# Editing a minibinder against the RPRD2 CID domain

The starting design is a 78-residue minibinder that rests mainly on its first helix. Its target is the CID domain of mouse Regulation of nuclear pre-mRNA domain-containing protein 2 (RPRD2). All structures and binding changes here are computed, and none has been measured.

Target sequence: SAGALESSLDRKFQSVTNTMESIQGLSSWCIENKKHHSTIVYHWMKWLRRSTYPHRLNLFYLANDVIQNCKRKNAIIFRESFADVLPEAAALVKDPSVSKSIERIFKIWEDRNVYPEDMIVALREALMDRA

Starting binder: DLSGLSAQELFALYVILYWELREIEDEEEEDANYGDDSDESSDRAARRRARKAELRAEMAVVRQASEAERRREARRAA

The two are predicted to dock like this:
């Protein structure tokens, strides 16, 4: 049910850590549940807004794993769903404590042609914009 | 050199190396579907094996450094 999914997403997004095991586990779950891509991304953004900067970085690593894996795992819709929120999300991680790490993620996406160049430029601008 | 990097910086580097490795694996999967048996294909396979070994070695070092620094940062915060 929608309530059970939302409760599950709350637990999962709250608990993700900066380890590949944690990130890959949740990424795989997201991809397996691609039918709910909009809800997953909505709750990802909800937790991003309410989290400390270190946890926002964890959530970004999760998003990166989904975005980069979703093509070969037949879940490319996640790239569109994340694209809708990524400019706002980038503005939320512009603090110097995390922005360097987030810029490295955007560099990876640029180098691998994950998103069009104009999207990458917009994300970099949002990341460096004044608070 | 990994000295002076925070646990967050070390994990970020690990993520970069991981996705470099995944890029090579994706290329290998595409080439396997193509069925090319040229001398150039054999040279590409050898270069990819060497690069993957290098990446895996770097990833192991960075992972261990990241775990050690995470523990050090936790001790300072306590």
């Amino acid at each position: 049910s929608a309530g059970a999914l939302e409760s599950s997403l709350d637990r999962k997004f709250q608990s993700v850590t900066n380890t590949m095991e944690s990130i890959q586990g949740l990424s795989s779950w997201c991809i397996e549940n691609k039918k709910h891509h909009s809800t997953i991304v909505y709750h990802w953004m909800k937790w991003l807004r309410r989290s400390t900067y270190p946890h926002r970085l964890n959530l970004f690593y999760l998003a990166n794993d989904v975005i980069q894996n979703c093509k070969r795992k037949n879940a490319i819709i996640f790239r569109e769903s994340f694209a809708d929120v990524l400019p706002e999300a980038a503005a939320l991680v512009k603090d110097p404590s995390v922005s360097k790490s987030i810029e490295r993620i955007f560099k990876i996406w640029e180098d691998r042609n994950v998103y069009p160049e104009d999207m990458i430029v917009a994300l970099r601008e949002a990341l460096m914009d004044r608070a | 050199d990994l000295s002076g990097l925070s646990a967050q910086e070390l994990f970020a580097l690990y993520v970069i190396l991981y996705w470099e490795l995944r890029e090579i694996e994706d290329e290998e999967e595409e080439d396997a579907n193509y069925g090319d048996d040229s001398d150039e294909s054999s040279d590409r396979a050898a270069r990819r094996r060497a690069r993957k070994a290098e990446l895996r070695a770097e990833m192991a070092v960075v992972r261990q450094a990241s775990e050690a620094e995470r523990r050090r940062e936790a001790r300072r915060a306590a």

On helix 1, binder Phe11 nestles among target Asn18, Thr19, Met20, Ile23 and Tyr61, while binder Tyr14 and Tyr18 cover target Met20. Farther along, binder Trp19 lies against target Asp65 and Gln68, and binder Asp26 pairs with target Arg112. From helix 2, binder Arg70 hydrogen-bonds to target Asn18.

Each round edits the best design so far, and residues belong to the binder unless marked as the target's.

## Round 1: Phe11Trp

Phe11 occupies the pocket between target Met20, Ile23 and Tyr61. What would you anticipate from Phe11Trp?

Prediction: A large decline. No reliable bound arrangement emerges, suggesting that the double ring is hard to accommodate.

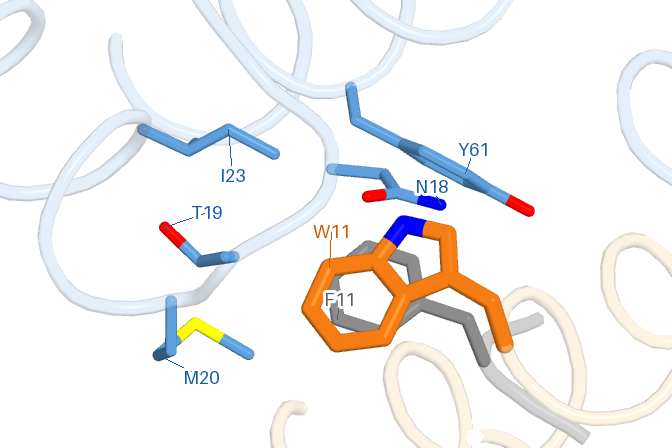
Phe11Trp near target Met20, Ile23 and Tyr61, with the old side chain gray, the new one orange and target residues blue. These views use one predicted model apiece and draw its polar contacts as dashes; the text follows the consensus of the predictions, so the two can differ.

## Round 2: Phe11Trp + Ile16Tyr + Trp19Tyr

Phe11 fills its pocket, Ile16 touches target Arg104 and Ile108, and Trp19 meets target Asp65 and Gln68. How would you describe the impact of these edits?

Prediction: Negative, most likely. Trp11 seats but misses target Ile23. Tyr16 and Tyr19 hydrogen-bond to target Asp111 and Asp65 respectively, perhaps too little to offset an awkward pocket fit.

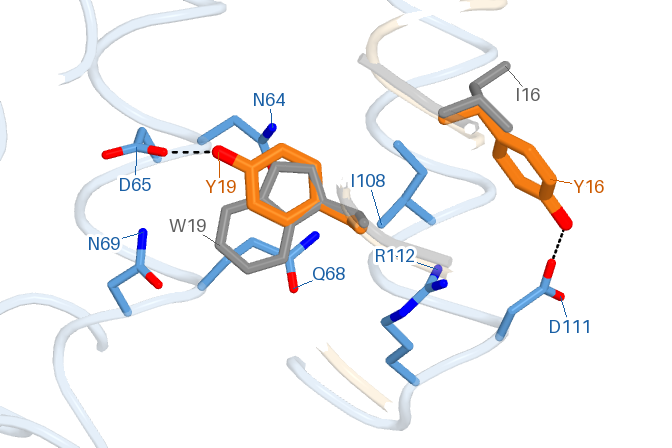
Trp19Tyr + Ile16Tyr near target Asp65, Gln68, Ile108 and Asp111.

## Round 3: Phe11Gln

The Phe11 ring lies against target Met20 and Tyr61. Does Phe11Gln hurt binding?

Prediction: Yes, badly. The binder finds no convincing placement, probably because a polar amide suits this greasy pocket poorly.

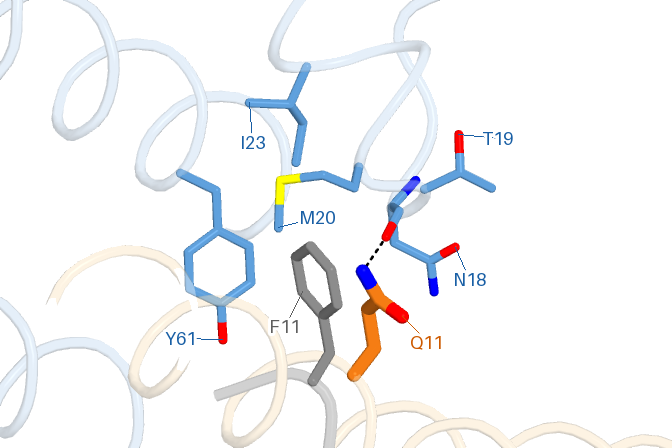
Phe11Gln near target Met20, Ile23 and Tyr61.

## Round 4: Leu13Ile + Asp36Ser + Ser66His

Leu13 grazes target Arg104, while loop residue Asp36 and helix 2 residue Ser66 make no lasting contact. What outcome would you expect?

Prediction: A large improvement. His66 hydrogen-bonds to the backbone of target Asn18, and Arg70 settles against target Thr19. Histidine's longer reach plausibly secures this target loop, though the edits are not separated here. All three carry forward.

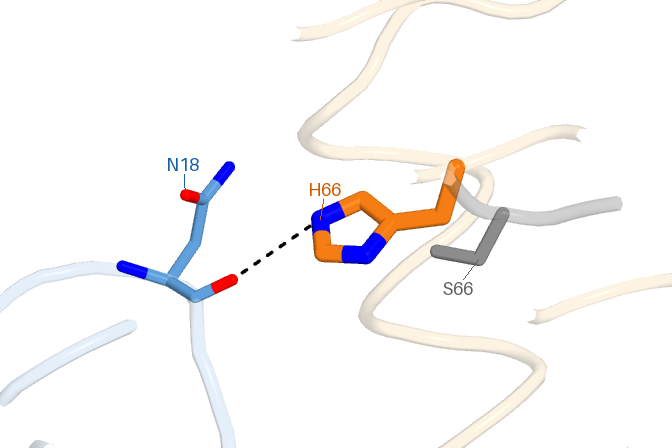
Ser66His beside target Asn18.

## Round 5: Gln8Met + Ile16Thr + Ala60Val

Gln8 touches target Leu57 and hydrogen-bonds to the backbone of target Pro54. Ile16 leans on target Arg104, and Ala60 has no partner. What is the impact?

Prediction: Negligible, most likely. Met8 keeps the packing without the hydrogen bond, Thr16 only brushes target Arg104, and Glu23 gains a salt bridge to target Arg112. Gains and losses may cancel, and the edits are dropped.

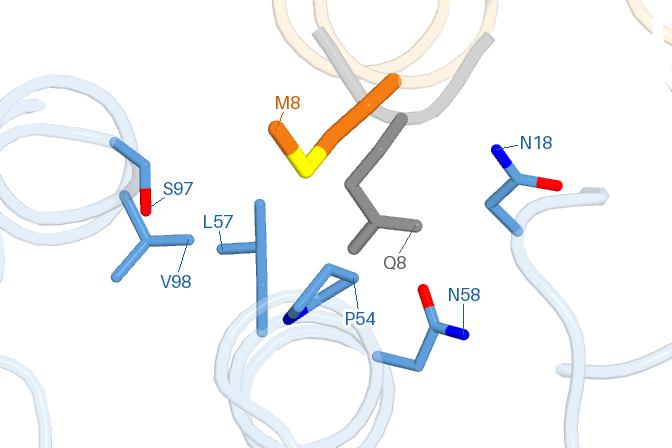
Gln8Met near target Pro54 and Leu57.

## Round 6: Phe11Thr + Ala12Leu + Tyr18Gly

Phe11 and Tyr18 both cover target Met20, while Ala12 skims target Tyr61 and Ser101. Do these edits hurt binding?

Prediction: Yes, severely. No dependable complex forms. Removing two aromatic rings probably strips out central packing, and glycine may also loosen the helix.

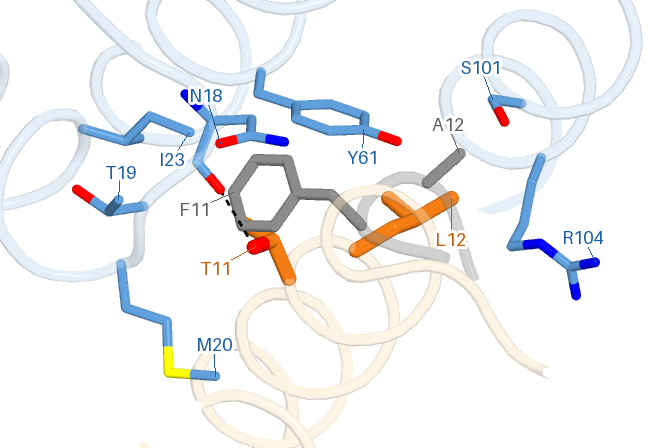
Phe11Thr + Ala12Leu near target Met20, Tyr61 and Ser101.

## Round 7: Tyr18Arg + Arg22Trp + Arg70Thr

Tyr18 hydrogen-bonds to target Gln24 and Arg70 to target Asn18, while Arg22 sits near the similarly charged target Arg72. What would you anticipate?

Prediction: A steep decline. The binder has no clear docking position. Disturbing two anchoring residues may outweigh any relief from charge repulsion.

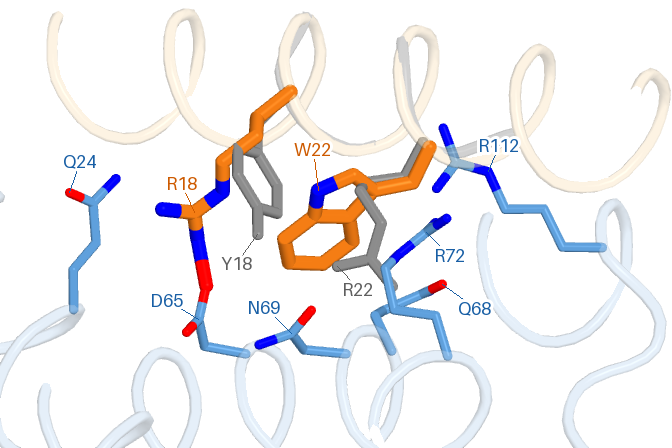
Arg22Trp + Tyr18Arg near target Gln24 and Arg72, with the old binder laid onto the new pose.

## Round 8: Phe11Met + Arg63Lys + Arg71Ala

Phe11 sits in the pocket beside target Met20, whereas Arg63 and Arg71 on helix 2 hold no steady partner. How would you rate the impact?

Prediction: Positive, most likely. Met11 keeps every pocket contact except target Ile23, and salt bridges join Lys63 to target Glu21 and Glu23 to target Arg112. Flexible hydrophobic packing and charge pairing may both contribute. All three edits are kept.

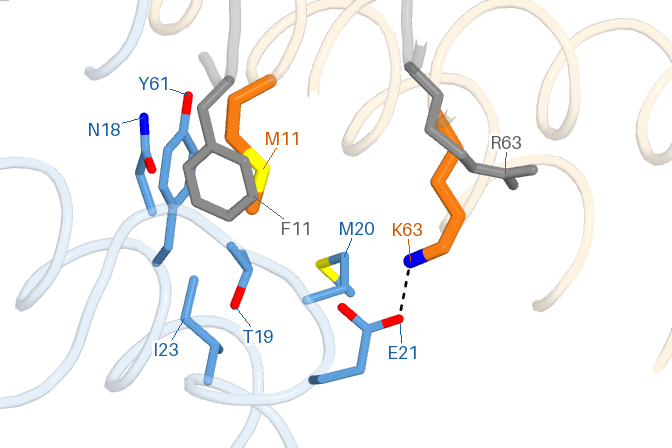
Phe11Met + Arg63Lys near target Met20, Glu21 and Tyr61.

## Round 9: Tyr18Lys + Arg22Trp + His66Ser

Tyr18 engages target Met20 and Gln24, Arg22 neighbors target Arg72, and His66 holds target Asn18 and Thr19. Would binding suffer?

Prediction: Yes, greatly. No credible bound position remains. As in round 7, losing Tyr18 is a plausible cause, but both rounds also introduce Trp22 and alter a loop contact.

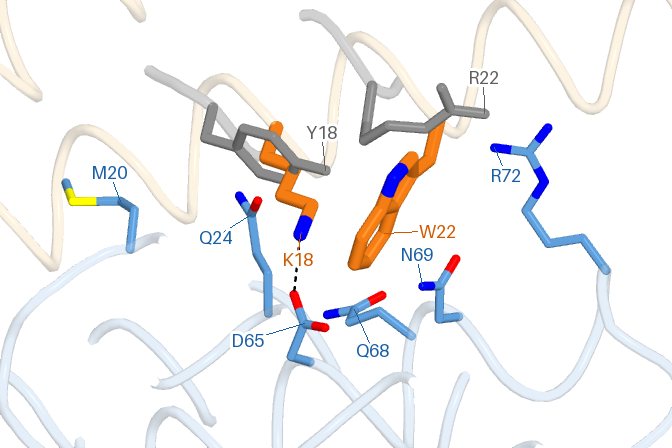
Arg22Trp + Tyr18Lys near target Met20, Gln24 and Arg72.

## Round 10: His66Met

His66 bonds to the backbone of target Asn18 and rests on target Thr19. What would you expect from His66Met?

Prediction: A decline. Met66 makes no lasting contact, and new salt bridges from Asp26 and Glu29 to target Arg72 do not compensate. This spot appears to favor histidine's hydrogen-bonding ring.

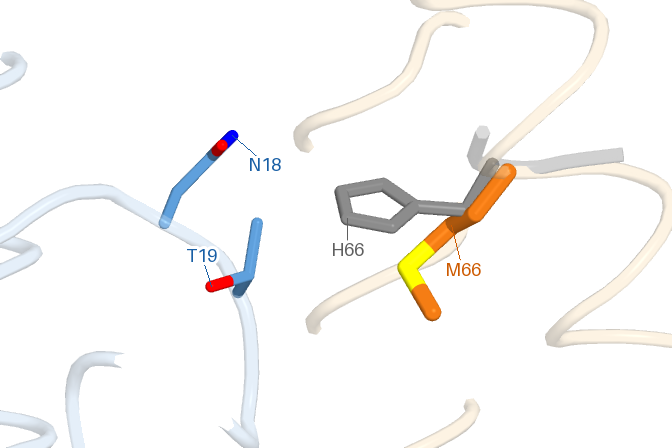
His66Met beside target Asn18 and Thr19.

## Round 11: Arg70His

Arg70 hydrogen-bonds to target Asn18 and touches target Thr19. How would you describe the impact of Arg70His?

Prediction: Negligible, most likely. His70 still touches target Thr19, and His66 picks up another bond to target Asn18, possibly replacing the lost one. Arg70 stays.

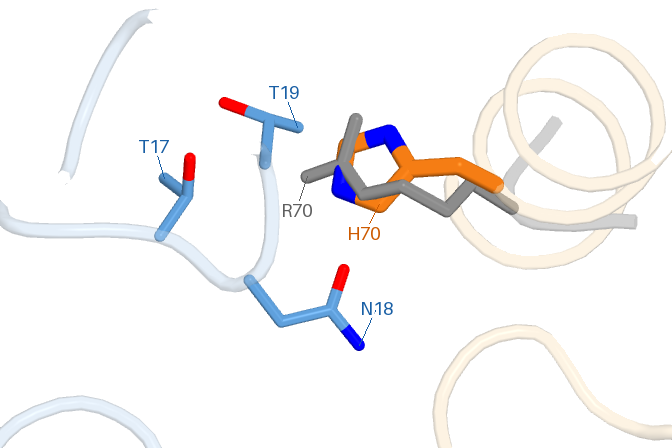
Arg70His beside target Thr17, Asn18 and Thr19.

## Round 12: Met11Phe + Glu23His + Ala53Arg

Met11 fills the pocket, Glu23 pairs with target Arg112, and Ala53 makes no regular contact. Do these edits hurt?

Prediction: Yes, probably. Phe11 regains target Ile23, but His23 touches target Arg112 without a salt bridge, and Trp19 loses target Ile108 and Arg112. Those losses may tip the balance.

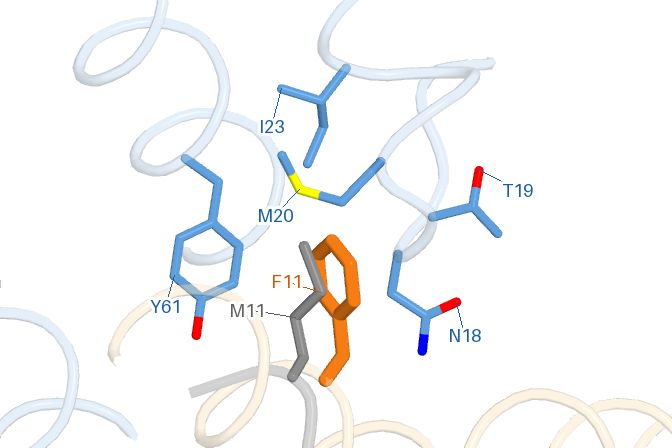
Met11Phe near target Met20, Ile23 and Tyr61.

## Round 13: Ala12Phe + Asp26Glu + Arg70Asn

Ala12 skims target Tyr61, Ser101 and Arg104, Asp26 pairs with target Arg112, and Arg70 holds target Asn18 and Thr19. What outcome do you anticipate?

Prediction: A decline. Phe12 presses on target Ser101 and Arg104, and Glu26 bridges target Arg72 and Arg112. However, Asn70 misses target Thr19, Trp19 leaves target Ile108, and Glu23 loses its salt bridge. Bulk at position 12 may be nudging the helix.

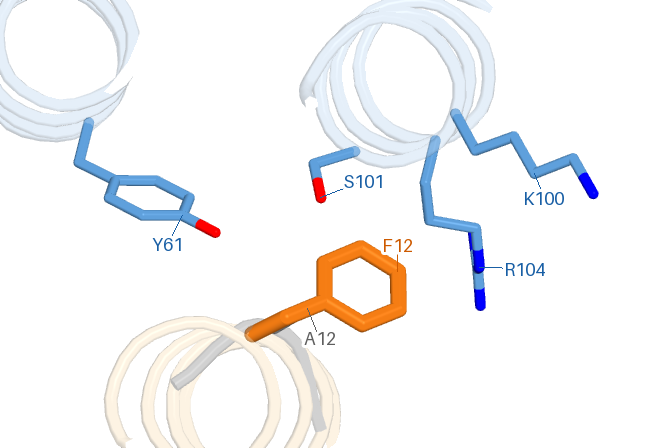
Ala12Phe near target Tyr61, Ser101 and Arg104.

## Round 14: Glu9Gln + Met11Phe + Glu23Gly

Glu9 has no steady partner, Met11 occupies the pocket, and Glu23 pairs with target Arg112. What is the impact?

Prediction: Negligible, most likely. Gln9 bonds to the backbone of target Ser97, Phe11 reaches target Ile23, and Gln8 shifts its bonding to target Pro54 and Asn58. These gains may balance the lost salt bridge. Nothing carries forward.

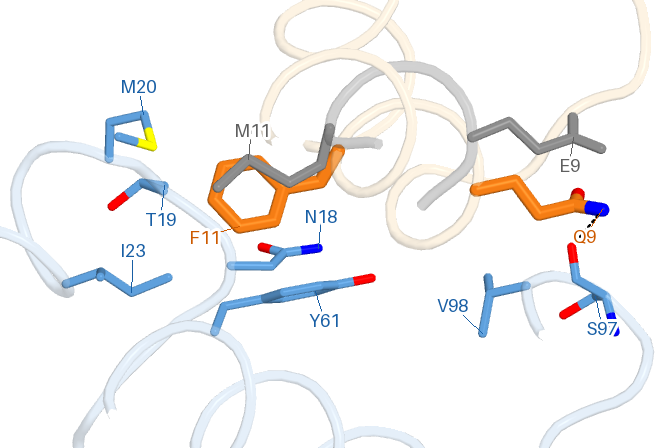
Met11Phe + Glu9Gln near target Met20, Tyr61 and Ser97.

## Round 15: Ser38Ala

Ser38 lies in a binder loop without lasting target contact. Does Ser38Ala hurt binding?

Prediction: No, it is essentially neutral. Ala38 also stays clear of the target, which likely explains the result. Ser38 remains.

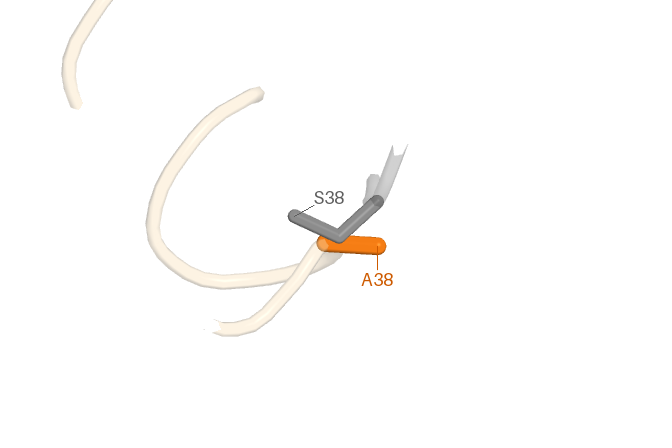
Ser38Ala, with no target residue close enough to draw.

## Round 16: Ser6Thr + Gln8Arg + Glu23Gln

Ser6 has no partner, Gln8 contacts target Leu57 and Ser97, and Glu23 pairs with target Arg112. What would you expect?

Prediction: Essentially no change. Arg8 preserves both contacts and adds target Pro54, while Gln23 hydrogen-bonds to target Arg112. The replacements seem to do similar jobs and are not adopted.

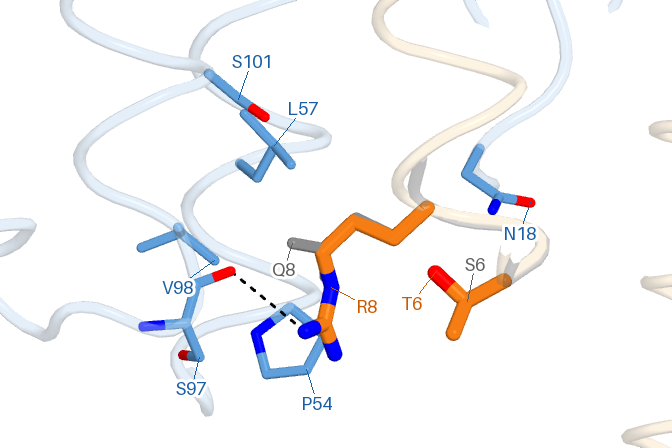
Gln8Arg + Ser6Thr near target Pro54, Leu57 and Ser97.

## Round 17: Ile16Thr

Ile16, on helix 1, leans against target Arg104. How would you describe the impact of Ile16Thr alone?

Prediction: Positive, most likely. Thr16 hydrogen-bonds to that arginine, whose charged tip probably prefers a hydroxyl to a hydrocarbon. The bond was absent in round 5, where the surrounding sequence differed. This edit is kept.

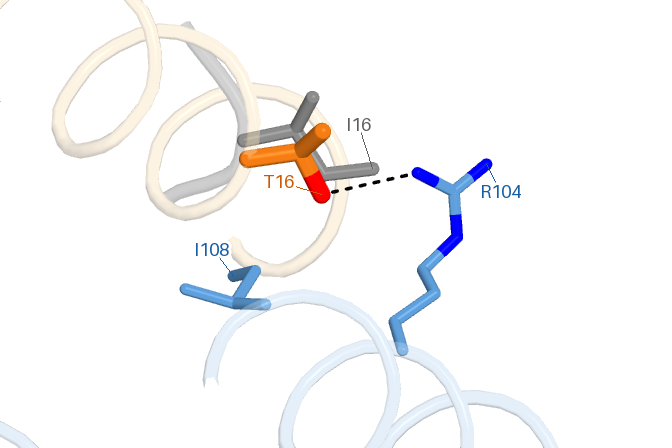
Ile16Thr beside target Arg104 and Ile108.

## Round 18: Ala12Leu + Val15Thr + Glu23Tyr

Ala12 lightly touches target Ser101, Val15 rests on target Tyr61, and Glu23 pairs with target Arg112. Would these edits hurt?

Prediction: Yes, badly. Leu12 presses on target Ser101 and Thr15 retains target Tyr61, but Tyr23 forms no salt bridge. Gln8 loses target Leu57 and Ser97, and Tyr18 its bond to target Gln24, suggesting a displaced helix.

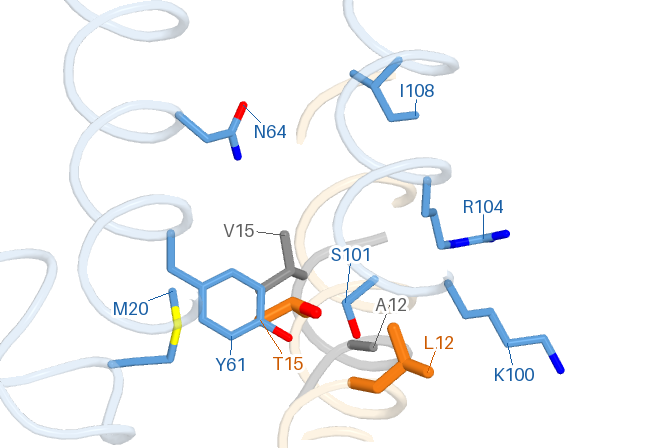
Ala12Leu + Val15Thr near target Tyr61, Ser101 and Arg104.

## Round 19: Ala7Tyr + His66Gln + Arg70Met

Ala7 grazes target Asn18, to which His66 and Arg70 both hydrogen-bond. What outcome would you anticipate?

Prediction: A decline. Tyr7 bonds to the backbone of target Asn18, but Gln66 disengages, Met70 only brushes target Thr19, and Met11 loses both loop residues. One new anchor apparently cannot replace that network.

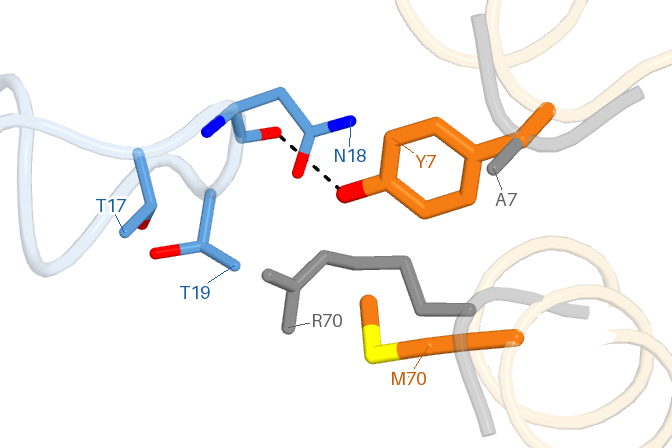
Arg70Met + Ala7Tyr beside target Thr17, Asn18 and Thr19.

## The resulting design

The best design overall comes from round 17 and is predicted to bind far better than the start. It carries Phe11Met + Leu13Ile + Ile16Thr + Asp36Ser + Arg63Lys + Ser66His + Arg71Ala.

Final binder: DLSGLSAQELMAIYVTLYWELREIEDEEEEDANYGSDSDESSDRAARRRARKAELRAEMAVVKQAHEAERAREARRAA

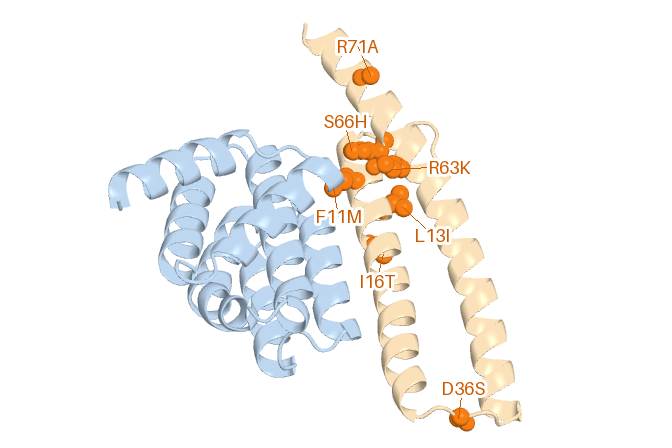
The final complex, with the target pale blue, the binder pale orange and side chains that differ from the start as orange spheres.

## What this target wants

The predictions favor a hydrophobic center on helix 1: methionine or phenylalanine at position 11, with Tyr14, Val15 and Tyr18 covering target Met20 and Tyr61, and Trp19 spanning target Asp65, Gln68, Ile108 and Arg112.

Around that center, they favor polar partners. Single edits support Thr16 facing target Arg104 and His66 facing target Asn18. Arginine or histidine serves at position 70. Lys63 opposite target Glu21, and acidic residues at 23 and 26 opposite target Arg112, fit the charge pattern, though none was tested alone and Glu23 is sometimes replaceable.

The predictions disfavor tryptophan or glutamine at position 11 and methionine at 66. On the weaker evidence of combined edits, they also discourage enlarging Ala12, replacing Tyr18, or giving up both helix 2 hydrogen bonds to the target's Asn18 loop.